# Nanobody substitutions against a Bacteroides nucleotidyltransferase domain

The target is a polymerase beta nucleotidyltransferase domain-containing protein from Bacteroides, and the sequence shown may be a single domain of it. The site spans parts of several strands and the loops and helices around them.

Target: MNRVLWQQYGLSEINGKRIMDVFSRFSEVQEAVLFGSRAKGNYRQGSDIDIAVKGTVSKDVLSALLVAFDETVLPYFVDIVVYDHIKNIALKEHIDRVGICIYSAL

Starting nanobody: QVQLQESGGGLVQAGGSLRLSCAASAAIFSTNNMGWYRQAPGKERAAAAAATIDGYLRAADSVKGRFTISRDNAKNTVYLQMNSLKPEDTAVYYCAAREPFSGGSDYWGQGTQVTVSS

All structures and outcomes here are computed, so experiments could show different effects on binding. Numbering is sequential along each chain rather than by an antibody scheme. Each design is built on and compared with the reference, the best design so far, which is initially the starting nanobody.

## Design 1

Y56→V + R98→W is predicted to impair binding. The binder loses an aromatic ring in CDR2 and trades a positive charge for a bulky ring in CDR3. Neither this design nor the start has a reliable pose, so contacts cannot explain the result.

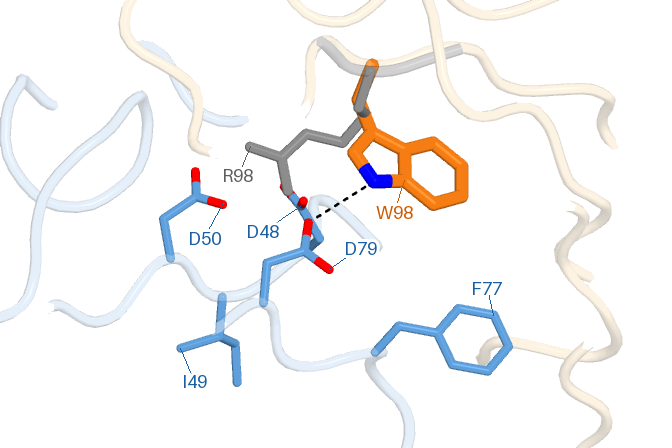
R98→W near target D48, D50 and D79, with the old side chain gray, the new one orange and target residues blue. Here and below, any dashes link polar atoms that lie close in one sampled model; the text counts only contacts that most of the models share.

## Design 2

R58→K + D106→W comes out behind in the prediction. CDR2 keeps its positive charge, while CDR3 exchanges an acid for a large aromatic. The pose remains uncertain.

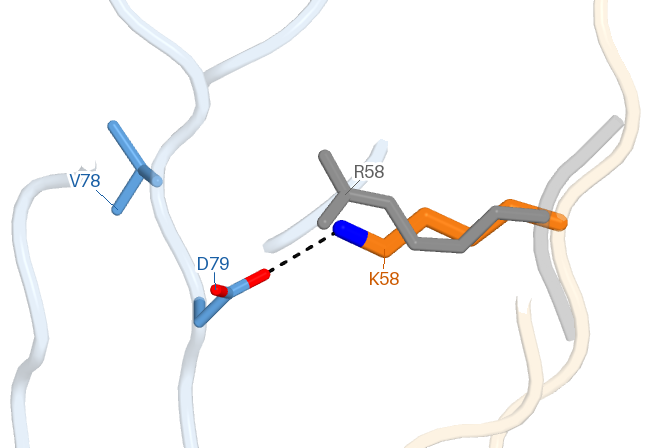
R58→K near target V78 and D79, with the old binder laid onto the new pose.

## Design 3

R58→N + G103→F is expected to hurt. It removes a CDR2 charge and replaces a flexible CDR3 glycine with a ring, again without dependable contacts to interpret.

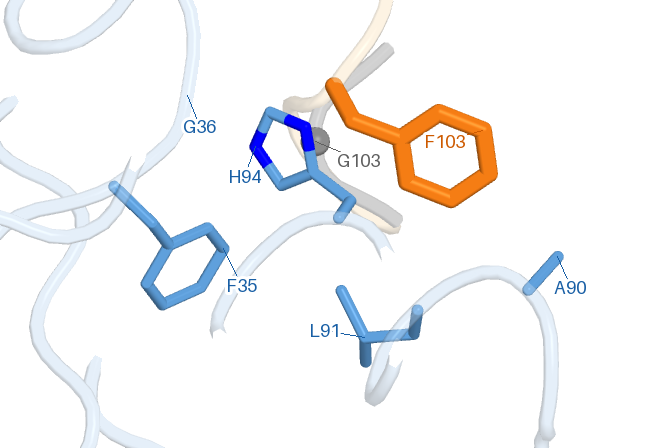
G103→F near target F35, L91 and H94.

## Design 4

With A59→P + F101→Y + D106→E, the binder falls behind in the prediction. Proline constrains the CDR2 backbone, while CDR3 gains a hydroxyl and a longer acid. No clear binding mode emerges.

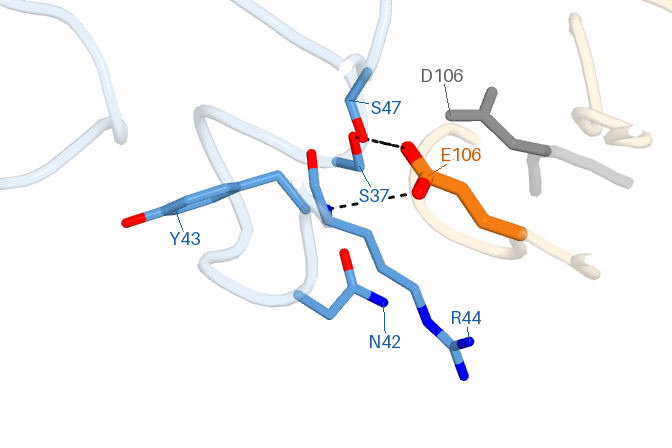
D106→E near target S37, R44 and S47.

## Design 5

R58→Q + F101→Y is predicted to impair binding. A neutral amide in CDR2 and an added hydroxyl in CDR3 leave the pose unresolved, and the start remains the reference.

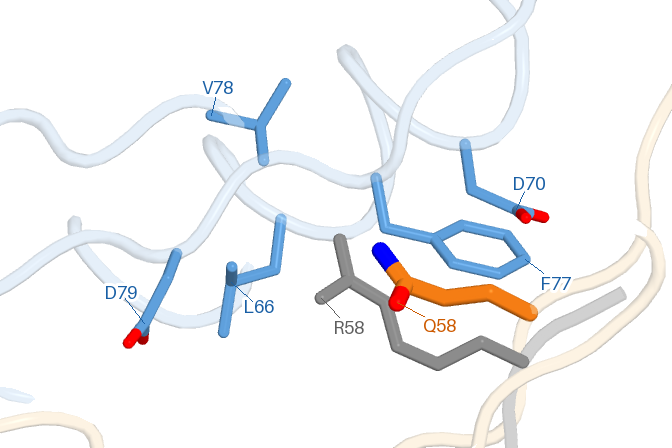
R58→Q near target D70, F77 and D79.

## Design 6

R98→K + F101→A + D106→E is predicted to improve binding and becomes the reference. These CDR3 substitutions yield the first reliable pose. Binder K98 forms a salt bridge with target D50, E106 hydrogen-bonds to target S37 and S47, and A101 grazes target L91.

Lysine plausibly suits the acidic strand, and glutamate reaches farther than aspartate toward the serines. No substitution is isolated, however, and E106 did not rescue design 4.

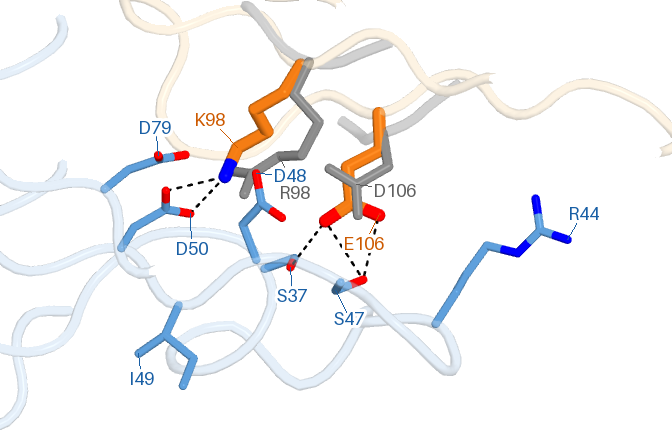
R98→K and D106→E near target S37, S47, D48 and D50.

## Design 7

G103→S + G104→R is expected to hurt. In the reference, the backbone of binder G103 hydrogen-bonds to target K40, and G104 brushes target G36 and S37. The new S103 only skims target L91, while R104 lies close to target R97. The lost bond and charge repulsion may both contribute.

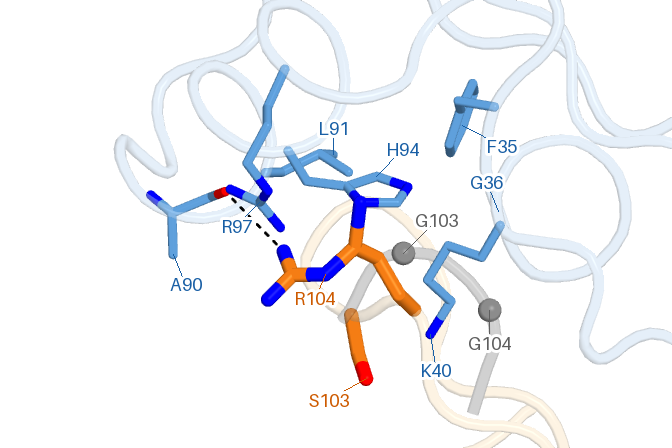
G103→S and G104→R near target K40, L91 and R97.

## Design 8

P100→L + S102→D comes out ahead in the prediction and is carried forward. Neither original CDR3 residue holds a steady contact. Now binder L100 lightly touches target L91, D102 lightly touches target K40, and K98 packs against target D50. An acid near a lysine is reasonable chemistry, but such marginal contacts explain little.

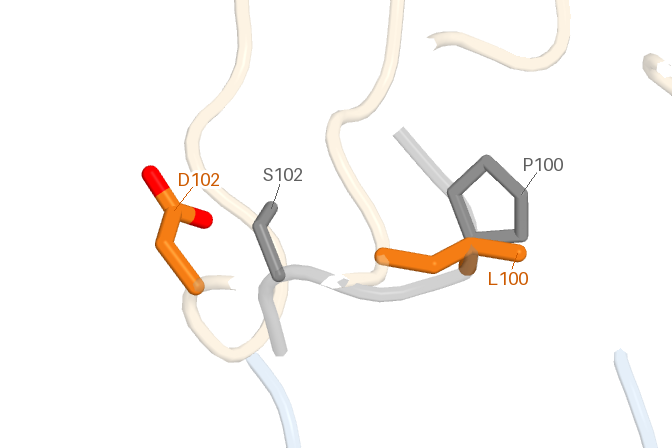
P100→L and S102→D, with no target residue close enough to be drawn.

## Design 9

A101→G + D102→R is predicted to impair binding. Binder position 101 keeps faint contact with target A90 and L91 but loses N88, and position 102 no longer reaches target K40. Hydrogen bonds from binder Q39 to target Q45 and from the binder G103 backbone to target H94 also disappear. Reversing the charge near a lysine may help unsettle CDR3.

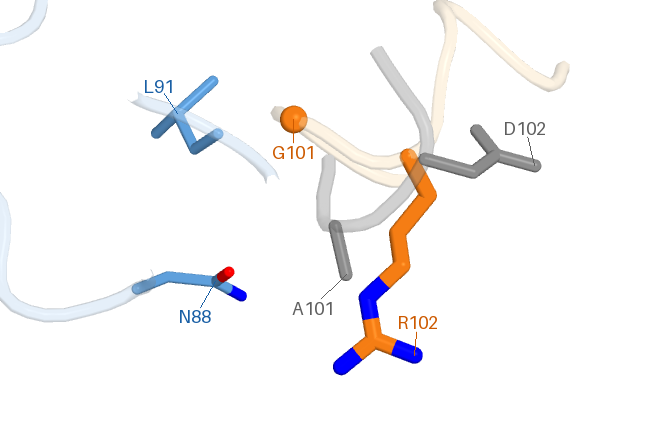
A101→G and D102→R near target N88 and L91.

## Design 10

R58→H + G104→V is expected to hurt greatly. In the reference, binder R58 in CDR2 forms salt bridges with target D70 and D79, packs against F77 and hydrogen-bonds to the V78 backbone. Binder G104 grazes target S37.

The new design has no reliable pose. Either substitution could be responsible, although a second setback involving G104 suggests that this position favors glycine.

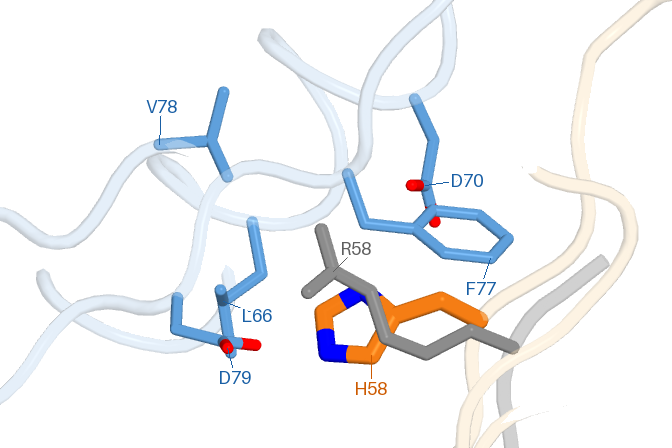
R58→H near target D70, F77, V78 and D79.

## Design 11

Y56→R + L100→F is predicted to improve binding and gives the next reference. Where binder L100 only skimmed target L91, F100 packs against F35, L91 and H94, a largely nonpolar patch that seems suited to a ring. Binder position 56 keeps a faint contact with target L66 and loses one with D70.

Binder I53 also gains packing on target F35 and D79, plus a backbone hydrogen bond to D79. Meanwhile, framework R45 loses target G46, and framework A47 loses target P75 and Y76, suggesting a shift toward CDR contacts.

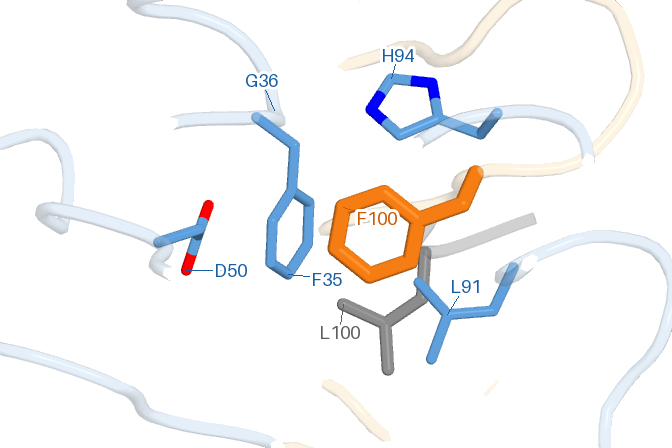
L100→F near target F35, L91 and H94, with the old binder laid onto the new pose.

## Design 12

A50→Y + K98→Y comes out far behind in the prediction, and the pose becomes unreliable. In the reference, binder A50 in CDR2 packs against target F77, while binder K98 forms salt bridges with target D48, D50 and D79. Tyrosine cannot balance that acidic cluster, and it may be too large for the alanine's place.

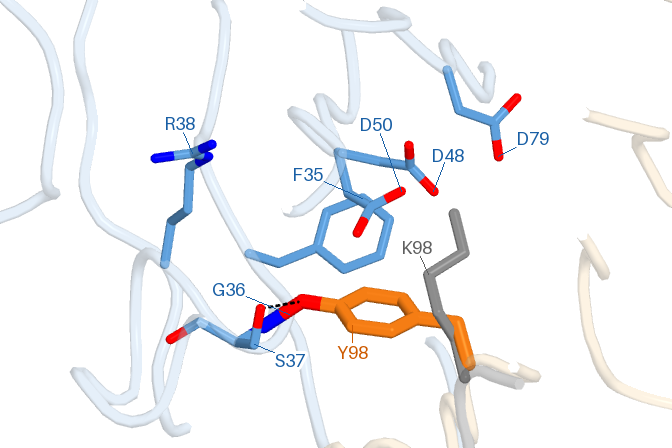
K98→Y near target D48, D50 and D79.

## Design 13

I53→R + D54→G + A101→V is predicted to impair binding severely, leaving no dependable pose. Binder I53 in CDR2 previously packs against target F35, D79 and V81 and bonds to D79 through its backbone. Binder D54 and A101 only brush target L62 and A90, respectively. Placing a charge in the isoleucine's mostly hydrophobic surroundings is a plausible cause, though it is not tested alone.

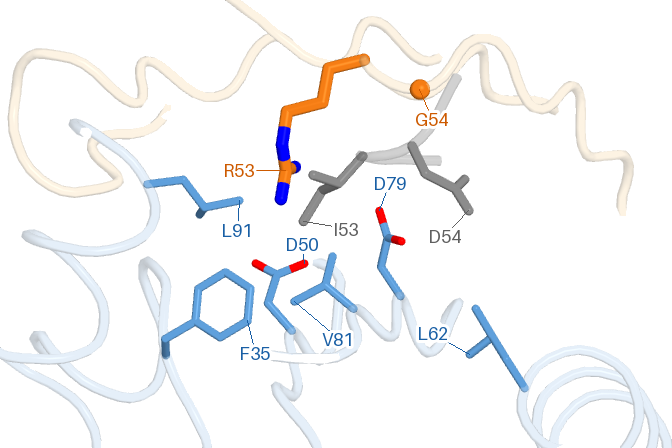
I53→R and D54→G near target F35, L62, D79 and V81, with the variant laid onto the earlier pose.

## Design 14

N33→S + R58→L is expected to help and becomes the reference. Binder position 33 in CDR1 has no steady contact before or after. L58 gives up the arginine's salt bridge to target D70 and its bond to the V78 backbone, but still packs against F77.

Binder T52 and R56 now pack against target D79 and L66, respectively, although framework D61 approaches the like-charged target D70. The polar contacts of R58 thus appear dispensable, with leucine a good match for the aromatic ring.

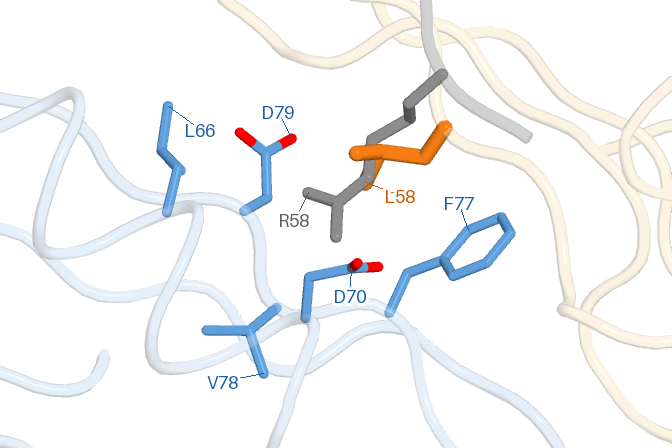
R58→L near target D70, F77 and V78.

## Design 15

R56→Y + F100→Y comes out ahead in the prediction and is retained. The restored binder Y56 packs against target L62 as well as L66, whereas arginine packs against L66 only. Binder Y100 keeps target F35, L91 and H94 and adds A90. Both rings appear to cover more helical surface.

Elsewhere, the binder S30 backbone gains a hydrogen bond to target N88 and I53 gains packing on target L91, while the G103 backbone loses its bond to target K40.

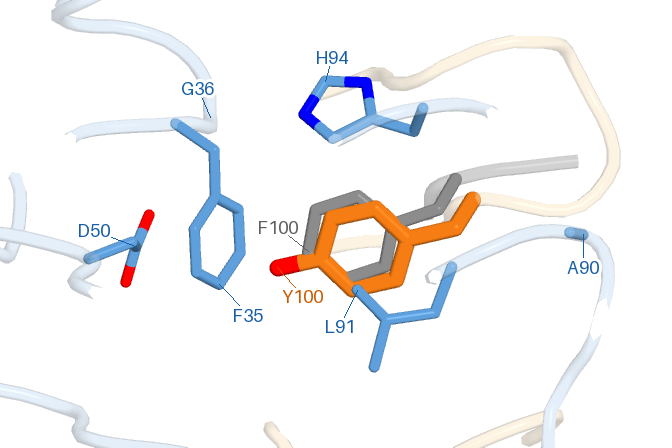
F100→Y near target F35, A90, L91 and H94.

## Design 16

T52→H + I53→Y + A59→H, all in CDR2, is expected to hurt substantially. Binder H52 keeps the packing on target D79 and adds a hydrogen bond, while position 59 still only grazes target D70 and F77. Binder Y53 retains target L91 but loses F35, V81 and both contacts with D79.

Binder Y100 and G103 lose target H94, and framework Y37 loses target G46. New contacts from binder A60 to target F77 and from G103 to target K40 do not compensate. Tyrosine probably fits poorly in the space isoleucine fills.

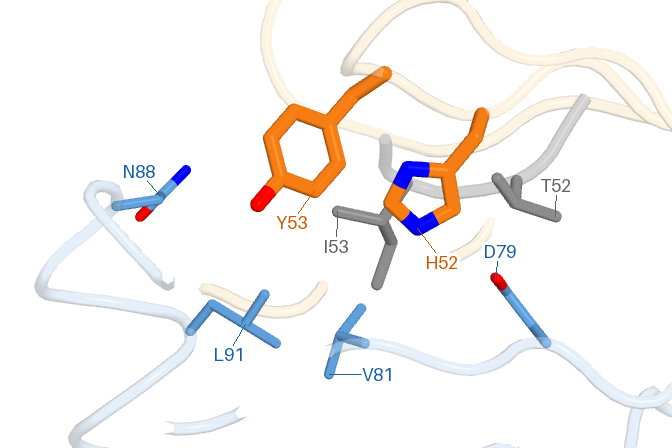
T52→H and I53→Y near target D79, V81 and L91, with the old binder laid onto the new pose.

## What the predictions favor

Design 15 is the best overall, with a confidently modelled interface and far better predicted binding than the start. Its net substitutions are N33→S + R58→L + R98→K + P100→Y + F101→A + S102→D + D106→E.

Final nanobody: QVQLQESGGGLVQAGGSLRLSCAASAAIFSTNSMGWYRQAPGKERAAAAAATIDGYLLAADSVKGRFTISRDNAKNTVYLQMNSLKPEDTAVYYCAAKEYADGGSEYWGQGTQVTVSS

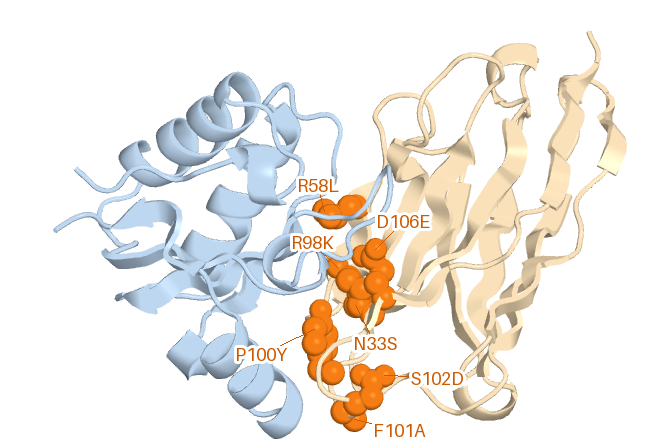
The final complex, with the target pale blue, the binder pale orange and side chains that differ from the start as orange spheres.

Because substitutions are always combined, individual preferences are inferences. The predictions favor a lysine at binder 98 against target D48, D50 and D79, and a glutamate at binder 106 reaching target S37 and S47. Around these polar contacts they favor packing: an aromatic ring at binder 100 on target F35, L91 and H94, isoleucine at 53 on target F35 and V81, and tyrosine at 56 on target L62 and L66. Target F77 suits binder L58 together with the small A47 and A50.

Binder glycines 103 and 104 appear worth keeping for their backbone bonds to target H94 and K40. The predictions argue against aromatics at binder 98, bulk at 50, a charge or large ring at 53, and arginine at 102 or 104 near the target's basic residues.